# Mutations in an antibody Fv modelled against thioredoxin

The target was thioredoxin: MRIEILGTGCAKCQSLEHVVRETVSNLGLDAEIVKVNDINDIIEYGAVMTPALVVNGEVKSSGRVPPKEEMEQLLSDQK

The starting Fv was: VH: QVQLQESGPGLVKPSQTLSLTCSFSGFSLTTNRYGLGWIRQPSGKGLEWLAYIDGLDDGIYNPSLKSRLTISKDTSKNQVSLKITSVTAADTAVYFCARLDAIGFDYWGQGTLVTVSS VL: DIQMTQSTSSLSASVGDRVTITCRASQRVNDEVAWYQQKPGKAVKLLIYYASRLASGVPSRFSGSGSGTDYTLTISSLQQEDFATYFCQQSEDGEITFGQGTKLEIK

Computed backbone of the complex, before any changes:
């Protein structure tokens, strides 16, 4: 699982990273977590707002930090 | 060709709920590529962002107004609605809808005037 | 909770002038600043995003600059169609705040 955290270093960007890392650890997921803070790269993802969560190349949220319960659902690959 | 058009009641009495609809064409809210936001402007004053919604989320709101706002979408009709409860004269404004993408609000409607008056 | 302040509510200028409009954020916004043009009877137009990048179809006489808390919009040689009200906007932390606007009027 590849998780990308898009953001310019804002307060919510740091909170998103914390929630992602905590959730990956709590669920025992095998995930590569990457921060994307270059604006040219962020624009290419096409998310409408930062911070944004990208899981395996797909934007899962933008402009907010999902609460812990929702984050667990997003990362559990609700197929 | 992107088009957005606001529709609203024109006149609303204090304490009632204001309902607005944005009808749009030329893009879709089924994915994360675009969002749609509501912005208002009281006469002779600046712009105030109210909320936005995209294909992934239930809505993101201006924190100072969040308790009074509900944004929703109907992607099959290409419509987004905004409700504002318990209106007062301070809610008299021109209301705009606008498309949001990764760079900002790139297309705006012409706006619709809503007057709150007893 | 970030405030955007445009300290000048109106400016007078002539065609051909260089005009600078300023915007101050109450805290750092990491260059997540956009500029918009509003004319009566016309749709609002996005001019500048990420502080300095020109939106598609916007004439090159428009430019943006700044960092931290202080941002500017510059029109290098004012044209007749540029008389309008200009707003800055921040989008730091997924929240959106506009400046009060600066009306650019013909002298």
């Amino acid at each position: 699982m590849r998780i990308e955290i898009l953001g310019t270093g804002c307060a919510k960007c740091q909170s998103l990273e914390h929630v992602v890392r905590e959730t990956v650890s709590n669920l025992g997921l095998d995930a590569e977590i990457v921060k994307v803070n270059d604006i040219n790269d962020i624009i290419e993802y096409g998310a409408v707002m930062t911070p944004a969560l990208v899981v395996n190349g797909e934007v899962k949220s933008s402009g907010r930090v999902p609460p812990k319960e929702e984050m667990e659902q997003l990362l559990s690959d609700q197929k | 060709q992107v088009q957005l058009q606001e529709s609203g009641p024109g006149l609303v009495k204090p304490s009632q709920t204001l309902s607005l609809t944005c009808s749009f064409s030329g893009f879709s809210l089924t994915t994360n590529r675009y969002g749609l936001g509501w912005i208002r402007q009281p006469s002779g004053k600046g712009l105030e962002w109210l909320a936005y919604i995209d294909g992934l989320d239930d809505g993101i709101y201006n924190p100072s107004l969040k308790s009074r706002l509900t944004i929703s979408k109907d992607t099959s009709k290409n419509q987004v609605s905004l409700k504002i409860t318990s209106v007062t004269a301070a809610d008299t404004a021109v209301y705009f809808c606008a498309r949001l993408d990764a760079i900002g609000f790139d297309y705006w409607g012409q706006g619709t005037l809503v007057t709150v008056s007893s | 909770d970030i405030q955007m302040t445009q300290s000048t509510s109106s400016l007078s200028a002539s065609v051909g002038d260089r005009v600078t409009i300023t915007c101050r954020a109450s805290q750092r916004v990491n260059d997540e600043v956009a500029w918009y043009q509003q004319k009566p009877g016309k749709a609002v137009k996005l001019l500048i995003y990420y502080a300095s990048r020109l939106a598609s179809g916007v004439p090159s006489r428009f430019s943006g600059s700044g960092s931290g808390t202080d941002y500017t919009l510059t029109i290098s040689s004012l044209q007749q169609e540029d008389f309008a009200t200009y707003f800055c906007q921040q989008s730091e932390d997924g929240e959106i705040t506009f400046g009060q606007g600066t009306k650019l009027e013909i002298k």

Every structure and binding outcome described here was predicted by computation, and none was measured.

(1) VH N32L + VL Y50Q came out behind the starting design, the first template, in the prediction. VH Leu32 extended its packing from target Val59 through Ser62 and formed a backbone hydrogen bond with target Val48. VL Gln50, however, covered only target Ile39, where tyrosine had also covered Ile43. Losing an aromatic ring over this hydrophobic patch may have outweighed the gains, and the pair was discarded.

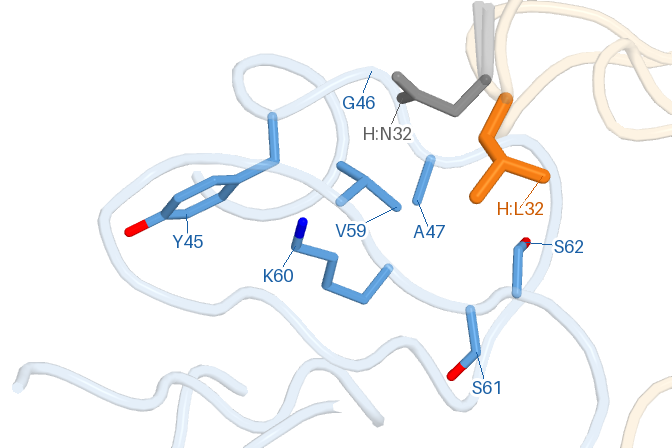
VH N32L near target Val59 to Ser62, with the old side chain in gray, the new one in orange and target residues in blue. These views use one predicted model apiece and draw its polar contacts as dashes; the discussion ignores those that don't recur across predictions.

(2) VH I60W + VL G94I was predicted to weaken binding greatly. In the template, VH Ile60 lay against target Arg64, and VL Gly94 shared a backbone hydrogen bond with target Thr50. Neither replacement could be placed reliably. Both added bulk, so crowding at either site was a plausible cause. The template was retained.

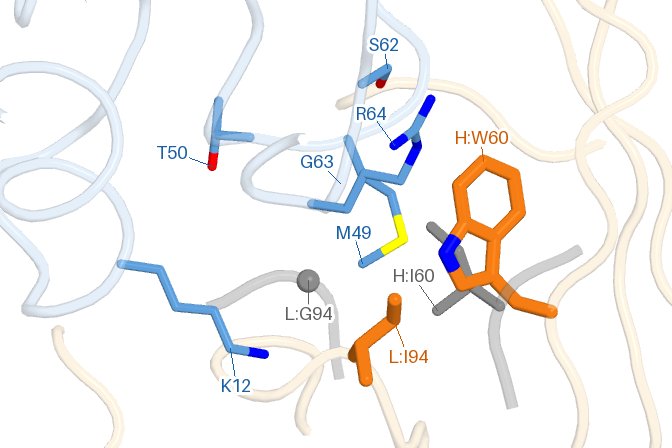
VH I60W + VL G94I with target Met49, Thr50, Gly63 and Arg64.

(3) The calculation disfavored VH L56I + VL Y49L, and neither mutation was kept. The light contact of VH Leu56 with target Val59, Lys60 and Ser61 shrank to Lys60 alone, while VL framework position 49 lost its glancing contact with target Ile43. New contacts from VH Asp57 and VL Arg53 apparently did not compensate.

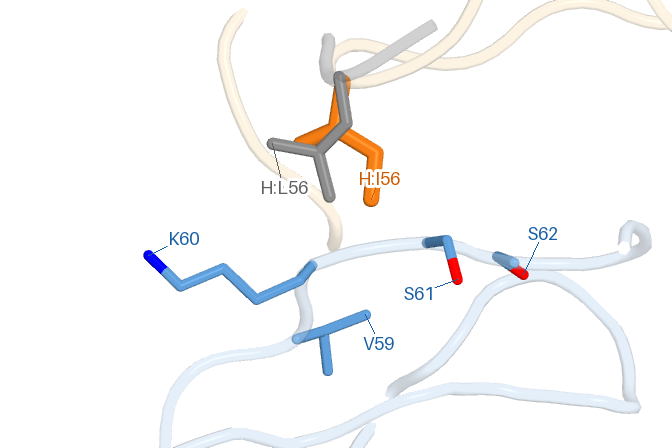
VH L56I beside target Val59 to Ser62.

(4) VH L36V + VL E92W was predicted to strengthen binding and became the template. VL Glu92 had packed only against target Cys10, whereas tryptophan spread across the loop from Thr8 to Cys10. Nearby, VL Asn30 gained a hydrogen bond to the target Thr8 backbone, and VL Glu32 stopped packing on that residue. VH position 36 made no lasting target contact in either form, so the aromatic ring was the likelier contributor, although it was not tested alone.

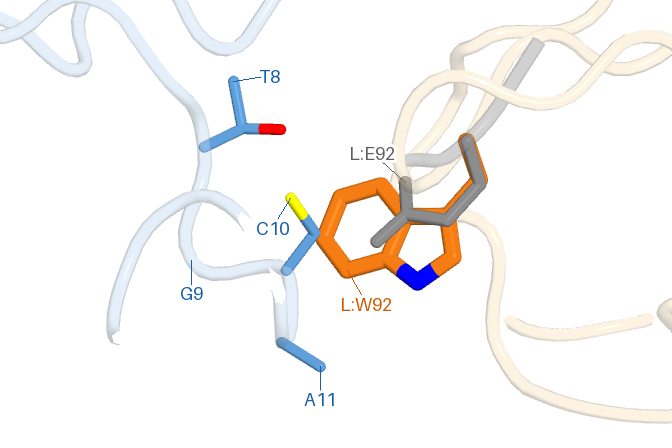
VL E92W beside target Thr8, Gly9, Cys10 and Ala11.

(5) VH R33K left predicted binding essentially unchanged and was not adopted. Both cationic side chains merely grazed the target around Gly46 and Val48. Elsewhere, VH Asp58 took over the salt bridge to target Arg64 from VH Asp57, along with its proximity to the like-charged target Glu70, in what looked like an even exchange.

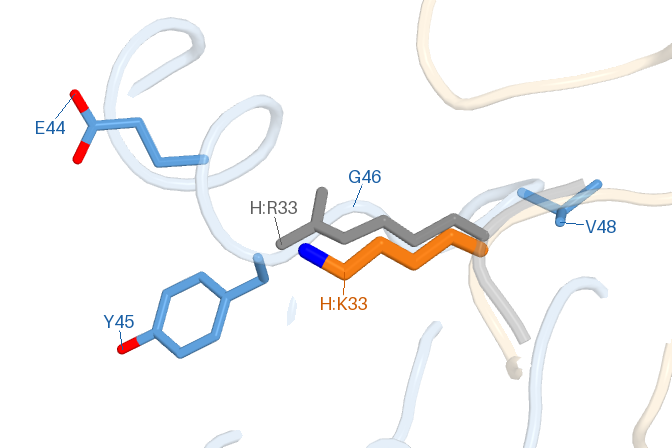
VH R33K near target Glu44, Tyr45, Gly46 and Val48.

(6) VH N32Y was favored by the calculation and carried forward. In this template, VH Asn32 only brushed target Gly46 and Val48. Tyrosine packed against target Gly46 and Val59 and hydrogen-bonded to the backbone of target Tyr45. A long aromatic side chain with a polar tip probably suited a site offering both exposed backbone and a hydrophobic strand residue. The gain came even though VH Leu100 lost its packing on target Met49.

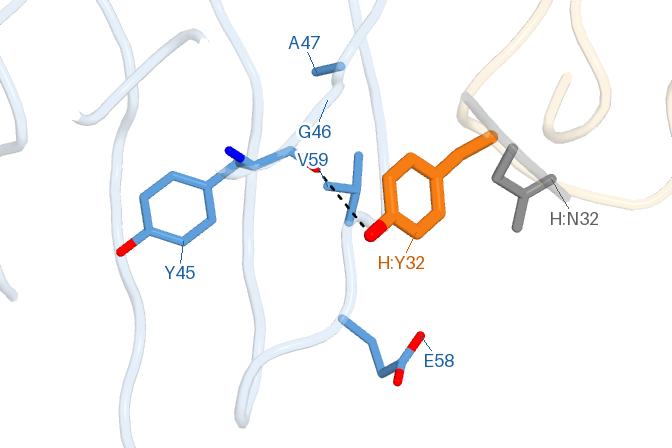
VH N32Y with target Tyr45, Gly46 and Val59.

(7) Predicted binding was weaker for VH Y32I + VH Y52L, so the template stood. VH Ile32 still met target Gly46 and Val59 but lacked the hydrogen bond to Tyr45. VH Leu52 remained on target Met49, as tyrosine had, while VL Ser91 lost contact with that methionine. Either the missing hydrogen bond or a looser fit around the methionine could have been responsible.

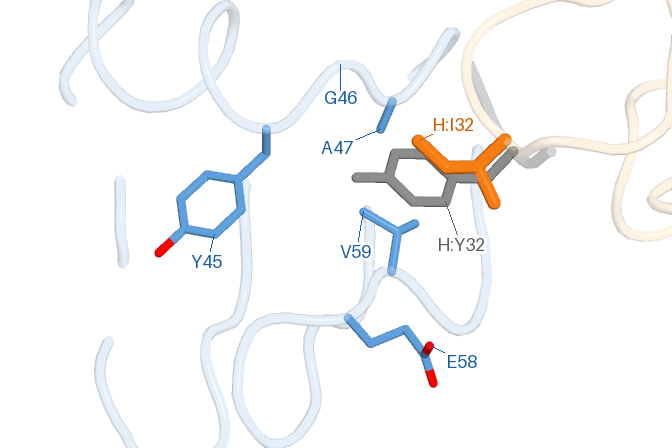
VH Y32I with target Tyr45, Gly46 and Val59.

(8) VH D101T + VL W92Y came out ahead in the prediction and replaced the template. VL Tyr92 kept only the contact with target Cys10, giving up Thr8 and Gly9. Meanwhile, VL Glu32 regained its packing on target Thr8, and VL Tyr49 settled against target Ile43. VH position 101 skimmed target Val48 before and after. The smaller ring may have left room for its neighbors, or removing a charge near a hydrophobic residue may have helped; this mutant could not separate the two.

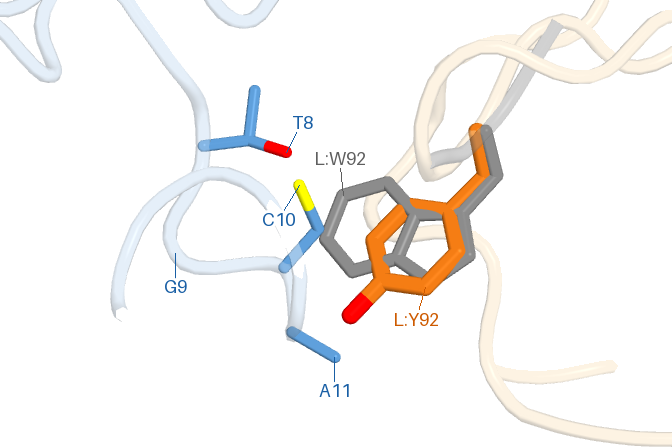
VL W92Y beside target Thr8 to Ala11.

(9) The calculation neither favored nor disfavored VL R53Y, and arginine stayed. Tyrosine preserved the hydrogen bond to target Asn40 and added packing there, while VH Ala102 and Ile103 reached target Ile43. The backbone hydrogen bond between VL Gly94 and target Thr50 disappeared, perhaps cancelling those gains.

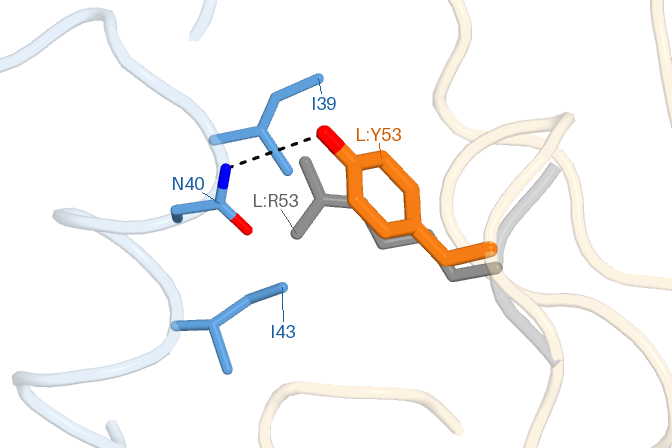
VL R53Y near target Ile39, Asn40 and Ile43.

(10) VL Y92F came out level with the template in the prediction and was not kept. Phenylalanine rested on target Cys10 just as tyrosine had, suggesting that the hydroxyl group contributed little here.

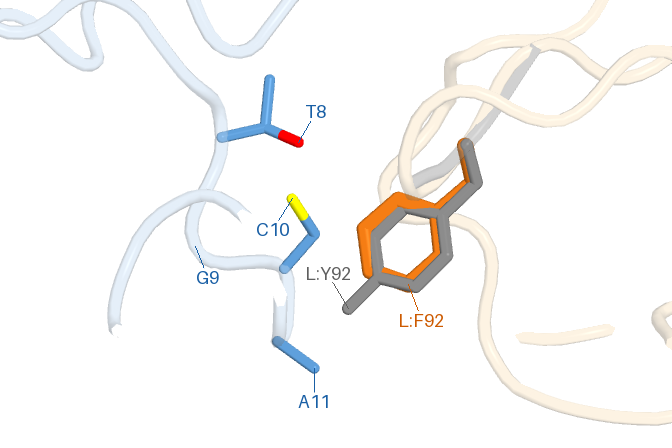
VL Y92F beside target Thr8 to Ala11.

(11) Predicted binding was about the same with VH T31N, and the template was retained. Neither residue engaged the target steadily. VH Arg33 gained a hydrogen bond to the target Glu44 backbone and VH Leu56 lost its packing on target Val59, with no evident net effect.

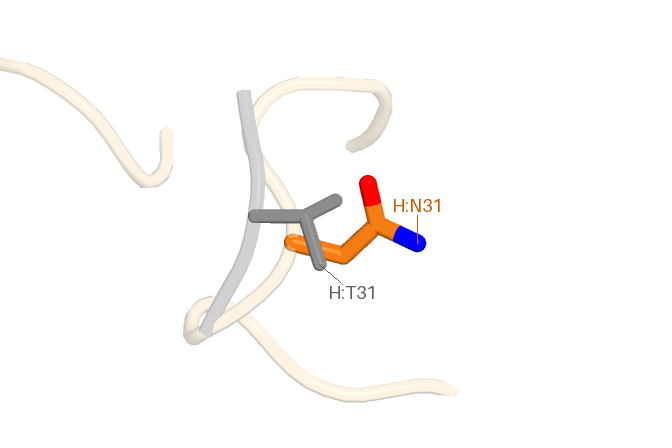
VH T31N, with no target residue close enough to be drawn.

(12) VH D58S + VL D31G made no appreciable difference to predicted binding and was set aside. VH Ser58 hydrogen-bonded to target Arg64, where aspartate had made no stable contact, and VL position 31 stayed out of the interface. The new bond may have been offset by the loss of the VH Asp57 salt bridge to the same arginine and of some packing on target Val48 and Val59.

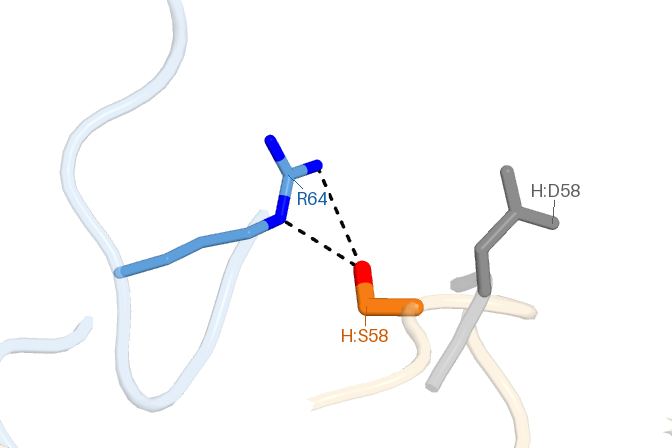
VH D58S beside target Arg64.

(13) VL E32S was predicted neither to stabilize nor to destabilize the complex, so glutamate remained. The short serine gave up hydrogen bonds to target Thr8 and Thr50 and scarcely reached Thr8. VL Asp93 also lost its bond to target Ala11. In possible compensation, VL Tyr92 hydrogen-bonded to the target Gly9 and Cys10 backbone, and VL Glu95 formed a salt bridge with target Lys12.

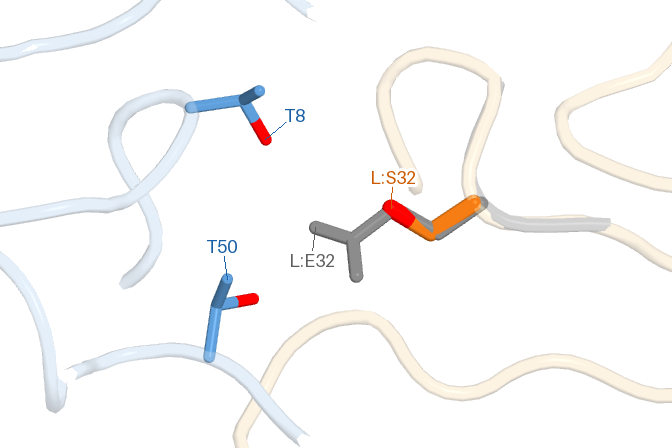
VL E32S with target Thr8 and Thr50.

(14) VH R33P + VH Y34W was predicted to destabilize the complex and was dropped. Proline packed against target Gly46, which arginine had only grazed, while tryptophan remained as marginal to target Val48 as tyrosine had been. Neighboring VH Tyr32 exchanged its contacts with target Tyr45 and Gly46 for others with Ala47, Val48 and Ser62, and VH Asp54 came off target Val48. The rigid proline or the larger ring may have reshaped CDR-H1.

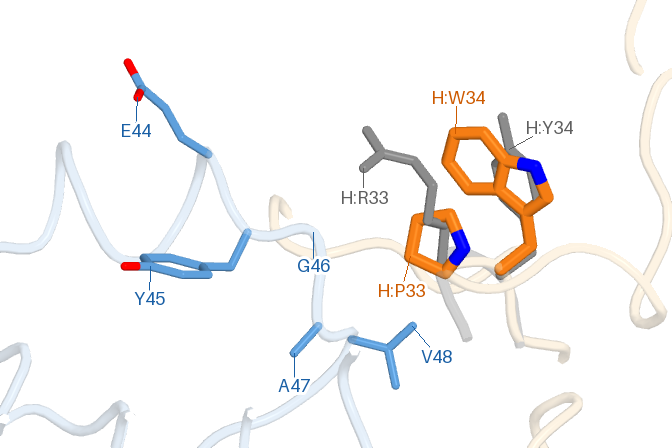
VH R33P + VH Y34W near target Glu44 to Val48.

(15) VH Y32N + VH A102V came out behind in the prediction, leaving the template in place. VH Ala102 had touched target Gly46; valine instead packed against Ile42 and Ile43 and formed backbone hydrogen bonds with Ala47 and Val48. VH Asn32 packed on target Val59 and bonded to its backbone but lost Tyr45 and Gly46, and VL Tyr50 came off target Ile43. Given mutant 6, removing VH Tyr32 probably contributed, while the effect of valine alone remained unknown.

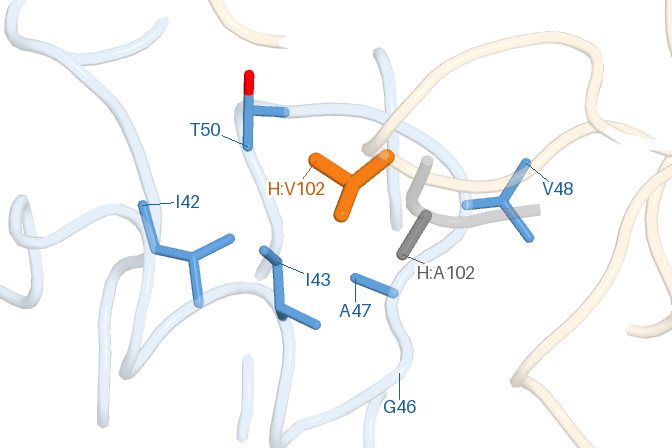
VH A102V with target Ile42, Ile43, Gly46, Ala47 and Val48.

The best design overall was mutant 8, which differed from the start by VH N32Y + VH L36V + VH D101T + VL E92Y. Its predicted binding was far stronger than that of the starting Fv, and its interface was modelled with confidence.

Its sequence was: VH: QVQLQESGPGLVKPSQTLSLTCSFSGFSLTTYRYGVGWIRQPSGKGLEWLAYIDGLDDGIYNPSLKSRLTISKDTSKNQVSLKITSVTAADTAVYFCARLTAIGFDYWGQGTLVTVSS VL: DIQMTQSTSSLSASVGDRVTITCRASQRVNDEVAWYQQKPGKAVKLLIYYASRLASGVPSRFSGSGSGTDYTLTISSLQQEDFATYFCQQSYDGEITFGQGTKLEIK

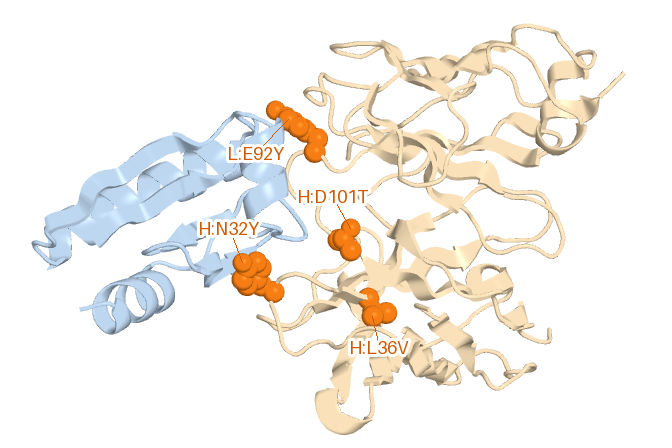
The final complex, with the target in pale blue, the binder in pale orange and side chains that differ from the start as orange spheres.

The predictions most clearly favored tyrosine at VH position 32, spanning target Gly46 and Val59 and bonding to the Tyr45 backbone. The favored designs also carried an aromatic ring at VL position 92 against target Cys10, where tyrosine and phenylalanine served about equally. They kept the target's hydrophobic residues covered: Ile39 and Ile43 by VL Tyr50, with VL Tyr49 also on Ile43, Val48 by VH Leu100, and Met49 by VH Tyr52 and VL Ile96. VL Asp93 and Gly94 supplied hydrogen bonds to the target backbone at Ala11, Lys12 and Thr50.

The calculation tolerated the single substitutions tried at VH positions 31 and 33 and VL positions 32 and 53. It disfavored mutants that removed or displaced the interface tyrosines and, most strongly, the one that added bulk at VH position 60 and VL position 94. These cautions all came from paired mutations, so they applied more firmly to the combinations than to any one residue.